Target, a bacterial diguanylate cyclase: MKVLLIDDSPDALAVAKARLSKEQLSIITAGGGVAGLETARREIPDLILLDVDMPDMSGFDVCRELKADPELCMIPVLFLSGVTTPEDKVRGLDLGAVDYVAKPFDAFELRARVRAALRTKHLQDLLIEHAHIDPLTGLPNRRALMERLQCEWARIKRHGGEMSFIMADLDHFKSVNDLYGHHVGDKLLQEAARVIAEQCRDNDLPSRYGGEEFSIIVPDEPAQTALYLAERCRRKIEECCVVIRDEKIRVTASFGISDSQGVSSIEEMLRRADEALYWSKKAGRNQVQTNFAKNTPTIAPTDSLPLQMPDQPAANQ

Starting 67-residue minibinder: MSDREIRRVVRRHMREFAARHGSVRAQVLPQGPDPDLDPVYLWPRDPADRQEFIREGVAALLRAAAQ

Predicted structure:
């Protein structure tokens, strides 16, 4: 567990760090509000201890900026302040802090408050995981995806029908993080997620599968529907950009599609989509490939490169 | 707390939150063969609603852990 201490007083930082030294915590420090925000963005701590009275920014202003940032808003904030009015305590809690502690405090009180705040972080993480939502993108998370796949698989086995599965990966995403930092990469993930969700119907399930990976379940539709959807997503992602300090940052995505026809398990369906995604990357990225166990007929999308060789009728028979 | 107990608490919280706050645009999972699947999965778009969802959800988990 990583804890960031933000205080402009070097003596206050040293005292708080010493009082927390008996906890099994990684302690990092910042000497002011601006430095604190910069450090929080770089380090992504599990908890922030935040002094209110700082000359460059008040702790309230720092907290407001933390809670406005989608990457940082989930981090618990514990205020430490020598000036405590009822109005300041209410203000701090209304800004989203988990606690407001008056100075001076003893080591036992500080440790107890820190443990309580870290328990809040743990429960927050459990809530979000089981709420089936990725907090960065607002898409369904991997847990939601797997539960929906199990439900759709069971439906197909009982009643017939089909589904398609789309795996997508942002092209050269590591290079964006390396060149522009993780906050720019996070904005690209959010933009890609928004674009993908806009192309989906209510019955489709887009998700964040992993770091720069997205997936879509396309239930109860022909494989051609998934091919059109993936190509729309590809085109829309290629057309969008994130603007950072007057620079337009663009990204493309590669896609792999599989379906439920002729596959024996969810795991095989996912593996086939992952293989098709790999083929898209090897073929030059920014494209859609398919990997169907049966020879499922599809037509190449309008205004795109050919995605797959025509079906082989003898193999499909 | 077990994964099953956490899942039950969180699903109840999501249903109650959705009922109180009306339609926040959300991913709605279709009713599958498992009747325990929650048909409404919400992540509030408004930051204030999001903070309330998290605060109330953590409180629900704390109450369940105390039992």
């Amino acid at each position: 567990m990583k804890v960031l201490l933000i205080d402009d007083s070097p003596d206050a930082l040293a005292v708080a760090k010493a009082r927390l030294s008996k906890e099994q915590l990684s302690i990092i420090t910042a000497g002011g509000g601006v430095a604190g925000l910069e450090t929080a963005r770089r380090e992504i701590p599990d908890l922030i201890l935040l002094d209110v009275d700082m000359p460059d920014m008040s702790g309230f202003d720092v907290c407001r900026e933390l809670k406005a940032d989608p990457e940082l808003c989930m981090i618990p904030v514990l205020f430490l302040s020598g000036v405590t009015t009822p109005e300041d305590k209410v203000r701090g809690l209304d800004l989203g802090a988990v606690d407001y502690v008056a100075k001076p405090f003893d080591a036992f009180e500080l440790r107890a408050r820190v443990r309580a705040a870290l328990r809040t972080k743990h429960l927050q993480d459990l809530l979000i995981e089981h709420a089936h939502i990725d907090p960065l993108t607002g898409l369904p998370n991997r847990r939601a995806l797997m539960e929906r796949l199990q439900c759709e698989w069971a439906r197909i086995k009982r009643h017939g029908g089909e589904m398609s599965f789309i795996m997508a990966d942002l092209d050269h995403f590591k290079s964006v993080n390396d060149l522009y930092g993780h906050h720019v990469g996070d904005k690209l993930l959010q933009e890609a997620a928004r674009v993908i969700a806009e192309q989906c119907r209510d019955n489709d399930l887009p998700s964040r599968y992993g770091g720069e990976e997205f997936s879509i379940i396309v239930p109860d539709e022909p494989a051609q529907t998934a091919l059109y959807l993936a190509e729309r997503c590809r085109r829309k992602i290629e057309e969008c950009c994130v603007v950072i300090r007057d620079e337009k940052i663009r990204v493309t995505a590669s896609f792999g599609i599989s379906d439920s026809q002729g596959v024996s398990s969810i795991e095989e369906m996912l593996r086939r989509a992952d293989e098709a995604l790999y083929w898209s990357k090897k073929a030059g990225r920014n494209q859609v490939q398919t990997n169907f166990a049966k020879n499922t007929p599809t037509i190449a999308p309008t205004d795109s490169l050919p995605l797959q060789m025509p079906d082989q009728p003898a193999a499909n028979q | 707390m077990s994964d099953r107990e956490i899942r039950r608490v969180v699903r109840r919280h999501m249903r109650e939150f959705a009922a109180r706050h009306g339609s926040v645009r959300a991913q709605v999972l279709p009713q599958g063969p498992d009747p325990d699947l929650d048909p409404v999965y919400l992540w509030p778009r408004d930051p204030a609603d999001r903070q309330e969802f998290i605060r109330e959800g953590v409180a629900a988990l704390l109450r369940a852990a105390a039992q």

The site centered on a largely hydrophobic helical stretch of the target, including L123, L126, L127, H130 and A131. Both binder helices lay against it, while a binder loop reached target R148 and C151. All structures and effects of sequence changes described here were computed, not measured. Every replacement was in the binder, made on the best design so far, called the parent.

Trial 1 combined L42P and L61Q. L42, in strand 2, grazed target I133, and L61, in helix 2, rested against target L123 and L127. The calculation disfavored the pair. Q61 hydrogen-bonded to the backbone of target L123 but left L127, and the binder shifted. Lost hydrophobic packing or a proline-distorted strand could have been responsible.

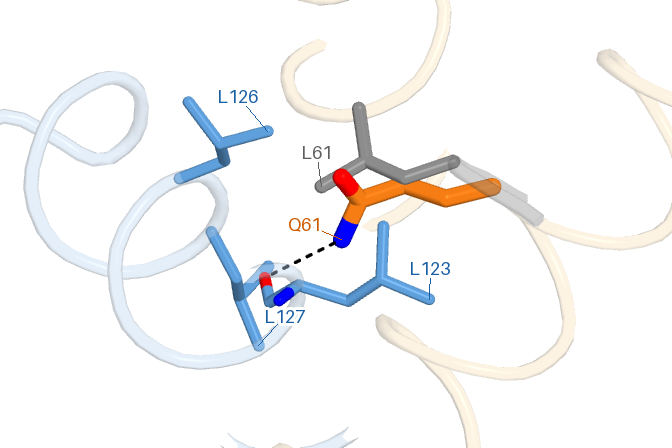
L61Q, with the old side chain gray, the new one orange, and target L123, L126 and L127 blue. In every panel, a dashed line is a polar contact in that particular model; the discussion ignores those that don't recur across predictions.

Trial 2 made L42I and G57L, where the old residues only brushed target I133 and L127, respectively. This variant was strongly disfavored, and no reliable binding arrangement emerged. Since L42I was conservative, crowding at the helix 2 glycine seemed the likelier cause.

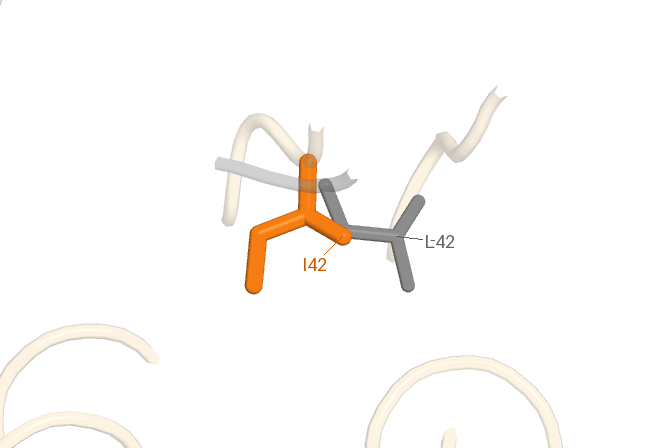
L42I, with the variant laid onto the parent's pose and no target residue near enough to draw.

Trial 3 paired Q27I with I54M. Q27, in strand 1, hardly reached target D204, while I54, in helix 2, contacted target M74, Q124 and L127. The calculation strongly favored the result, which became the parent. I27 packed against target R148 and N203, M54 added target I128, and binder Y41 gained a hydrogen bond to target E147, although binder D3 lost its salt bridge to target R143. Better nonpolar packing at either position, or both, probably helped.

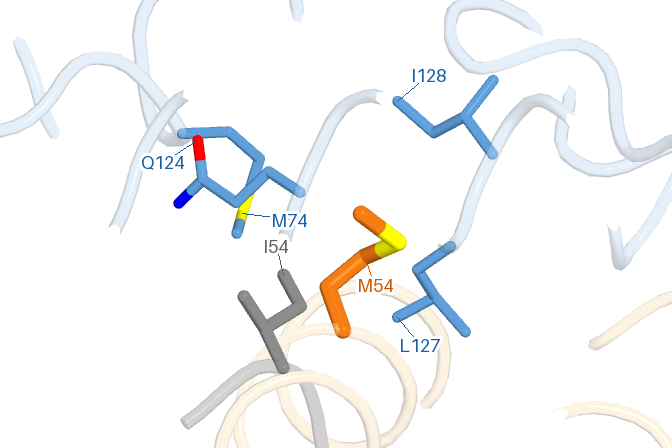
I54M among target M74, Q124, L127 and I128.

Trial 4 introduced I6Q and L62Y, at residues lying against target H130 and L123, respectively. The pair was disfavored. Q6 added target L126 and a hydrogen bond to H130, and Y62 added target R119, so the contacts did not explain the decline.

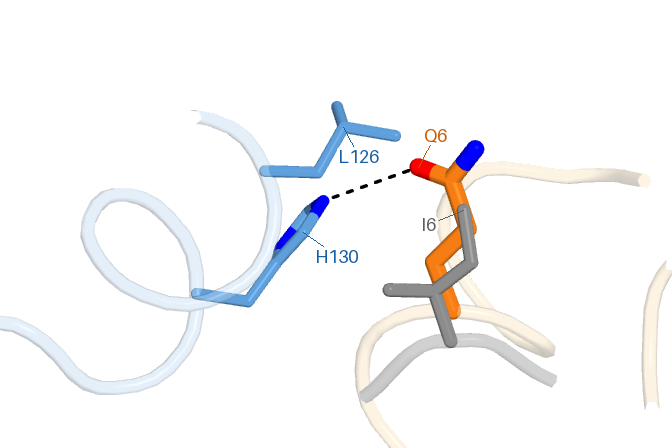
I6Q beside target L126 and H130.

Trial 5 brought P39S, R50P and Q51H. P39 skimmed target E147, R50 hydrogen-bonded to the backbone of target T137, and Q51 touched target C73. Heavily disfavored by the calculation, the variant could not be placed with confidence. Proline lacks a backbone NH and may have disturbed helix 2.

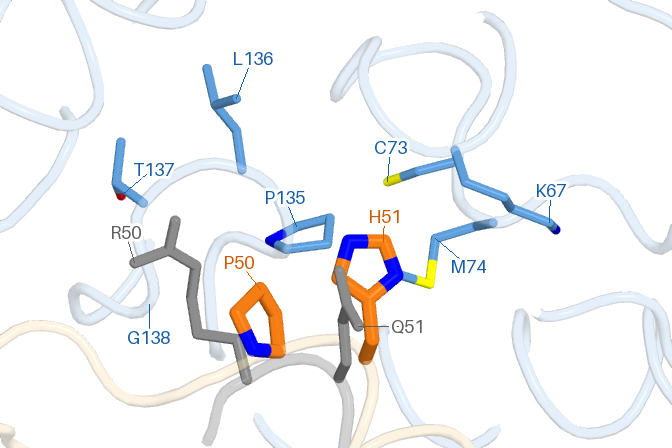
Q51H and R50P near target C73, M74, P135 and T137.

Trial 6 tested D3Y and G57W. D3 hydrogen-bonded to target H130, and G57 sat at the edge of target L127. The calculation strongly disfavored the changes and gave no dependable complex. Tryptophan may not have fitted, though removing the aspartate could also have mattered.

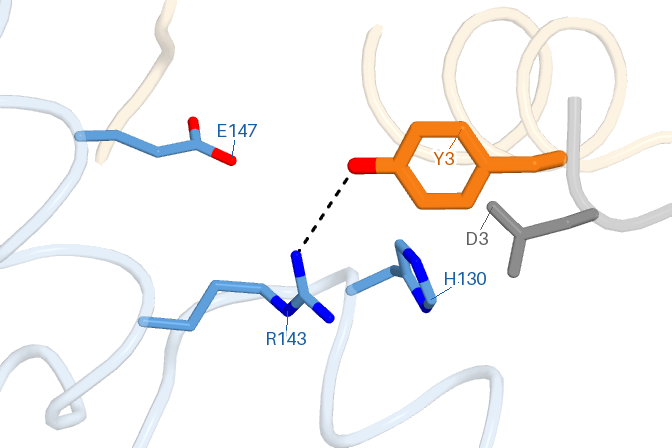
D3Y with target H130, R143 and E147.

Trial 7 made P39L, near target E147, and W43T, whose strand 2 tryptophan covered target L139, P140, L205 and P206. The result was about level with the parent, which was retained. T43 kept only target P206, and L39 remained peripheral. New contacts elsewhere, such as binder P44 against target G138, may have offset the losses, so the large ring appeared dispensable.

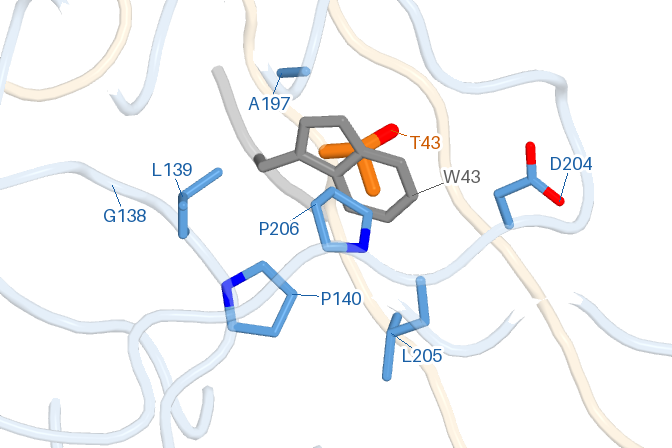
W43T facing target L139, P140, L205 and P206.

Trial 8 replaced that same tryptophan through W43F and added V58H, where valine met target L123 and Q124. This combination was strongly disfavored. F43 retained target P140, L205 and P206, while H58 traded target Q124 for T120. Given the tolerance of threonine at binder position 43, the larger, more polar residue at 58 was the likelier culprit.

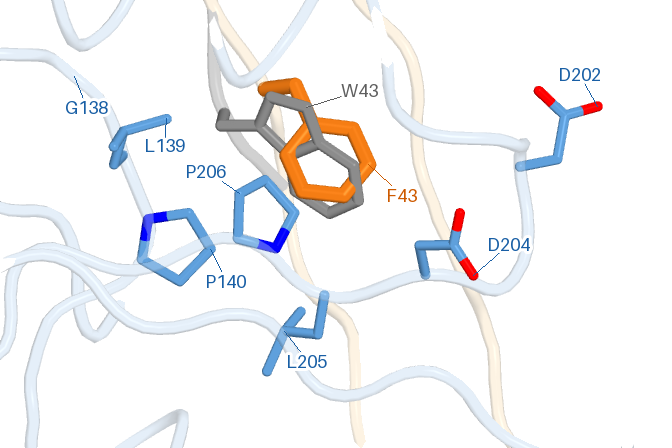
W43F near target P140, L205 and P206.

Trial 9 combined R25L and P44V. R25 formed a salt bridge with target D202 and a hydrogen bond to the backbone of C200; P44 lightly touched target G138. The calculation disfavored them. V44 gained a backbone hydrogen bond with target G138, but L25 held no lasting contact, and binder W43 lost target P140 and L205. Losing arginine's polar interactions plausibly outweighed the new bond.

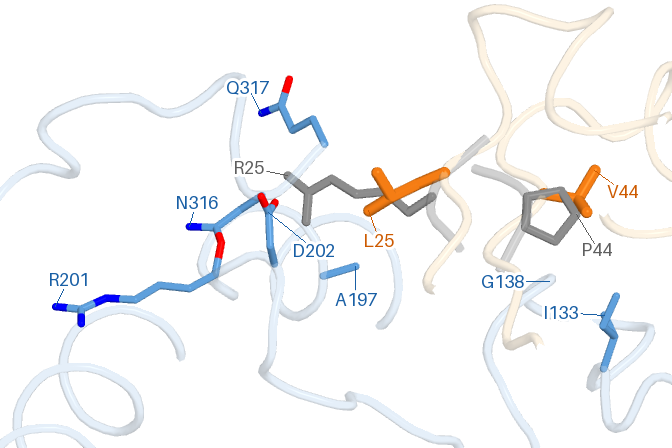
R25L and P44V with target G138, A197, R201 and D202.

Trial 10 made H13Q, M14W and M54Y. H13 grazed target L127, M14 lay on target A131, and M54 spanned target M74, Q124, L127 and I128. The set was disfavored by a wide margin. Q13 had no stable contact, W14 added target I133, Y54 lost target L127, and binder R25 lost its salt bridge. The added bulk may have unsettled the wider interface.

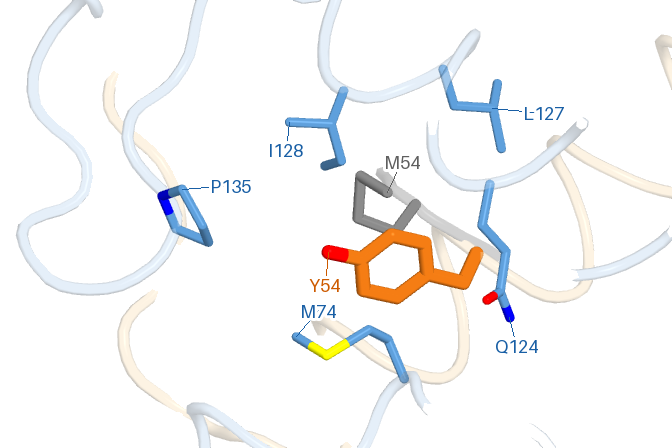
M54Y amid target M74, Q124, L127 and I128.

Trial 11 grouped P39R, W43M and G57I. P39 and G57 made marginal contact with target E147 and L127, respectively, and W43 covered the target's P140/P206 patch. The calculation strongly disfavored the variant, leaving its placement uncertain. Crowding at binder position 57 again offered an explanation, though not an isolated one.

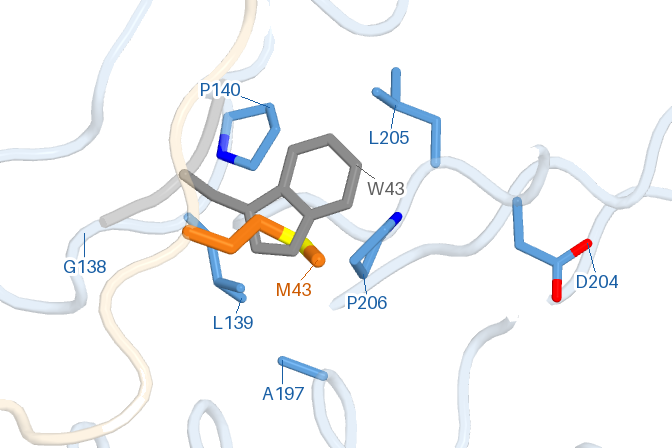
W43M with target L139, P140, L205 and P206.

Trial 12 paired I6V, at the contact with target H130, with M54Y, at the methionine spanning target M74, Q124, L127 and I128. The pair was neither favored nor disfavored to any clear degree, and the parent stayed. V6 touched target L126 and H130, while Y54 kept all but target Q124. Tyrosine thus seemed tolerable, pointing to H13Q, M14W or the combination as the problem in trial 10.

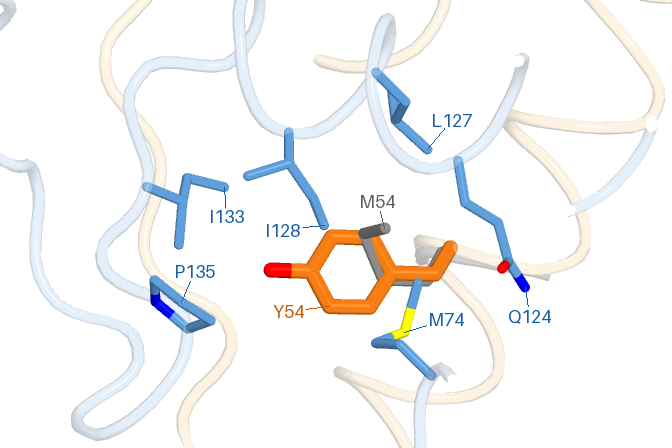
M54Y beside target M74, L127, I128 and I133.

Trial 13 introduced G22P, W43I and R50F. G22 lay in a loop without persistent target contact, W43 occupied the target's P140/P206 patch, and R50 bonded to the backbone of target T137. The calculation favored this set, making it the new parent. F50 packed against target I133, P135 and G138, and I43 against target P140, A197 and P206; P22 stayed off the interface. Binder R25 lost its salt bridge but gained a hydrogen bond to the backbone of target A197. An aromatic ring on a nonpolar loop surface was a plausible benefit, although isoleucine's fit or loop stiffening by proline could have contributed.

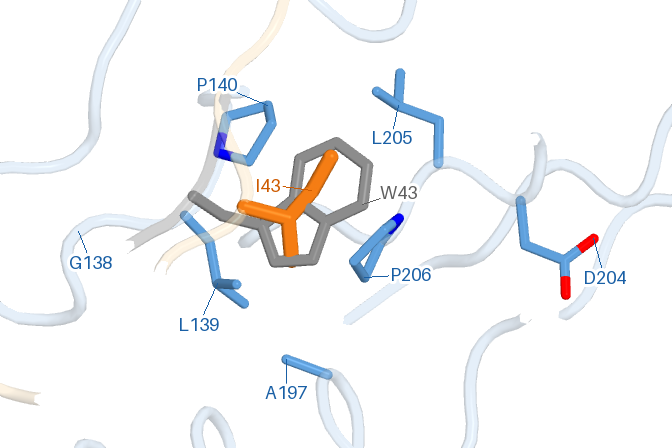
W43I facing target P140, A197 and P206.

Trial 14 made I6R, F50R and G57L. I6 contacted target L126 and H130, F50 lay on target I133, P135 and G138, and G57 brushed target L127. The variant was strongly disfavored and yielded no trustworthy arrangement. Charges at packing positions, bulk in place of glycine, or both probably hurt.

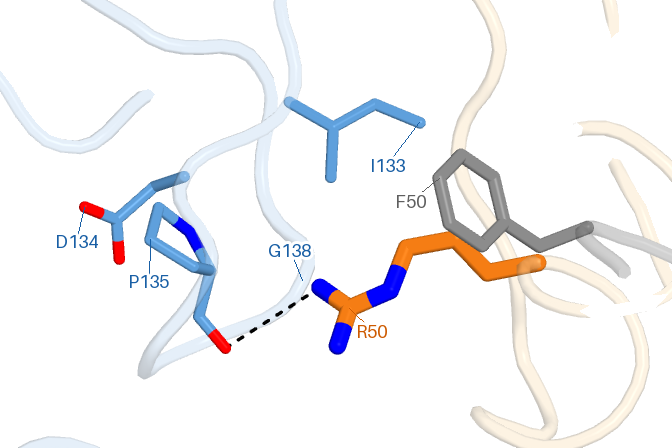
F50R near target I133, D134, P135 and G138.

The best design came from trial 13, carried G22P, Q27I, W43I, R50F and I54M, and was strongly favored over the start, with a confidently predicted interface: MSDREIRRVVRRHMREFAARHPSVRAIVLPQGPDPDLDPVYLIPRDPADFQEFMREGVAALLRAAAQ

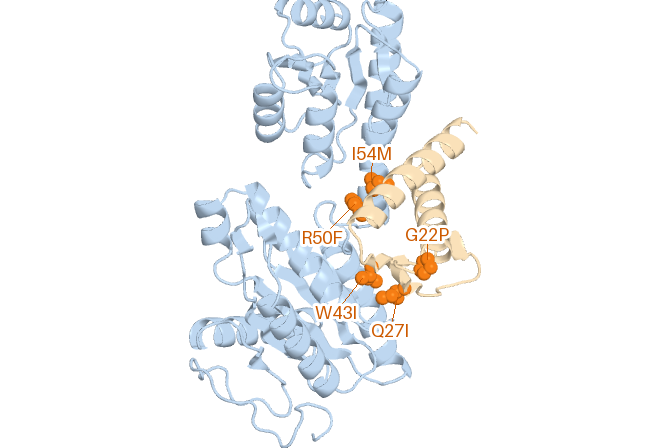
The final complex, with the target pale blue, the binder pale orange and side chains differing from the start as orange spheres.

Overall, the predictions favored hydrophobic coverage of the target's L123 to A131 stretch by binder I6, V10, M14, F53, M54, V58, L61 and L62. They also favored sets of replacements that extended nonpolar packing: F50 on the target's I133/P135 loop, I43 on its P140/P206 patch, and I27 by its N203 and L205. Binder positions 43 and 54 appeared to accept varied side chains. Polar contacts completed the modelled interface, with binder D3 meeting target H130, binder R11 and Y41 meeting target E147, and binder R25 bonding to the target backbone at A197, R201 and D202.

The clearest thing to avoid was bulk at binder G57, since every variant with it was strongly disfavored. Designs with polar residues at binder positions 6, 58 or 61, proline at 42 or 50, tryptophan at 14, or leucine in place of R25 were also disfavored, sometimes despite new hydrogen bonds. Because replacements always came in groups, each of these single-position preferences remained an inference.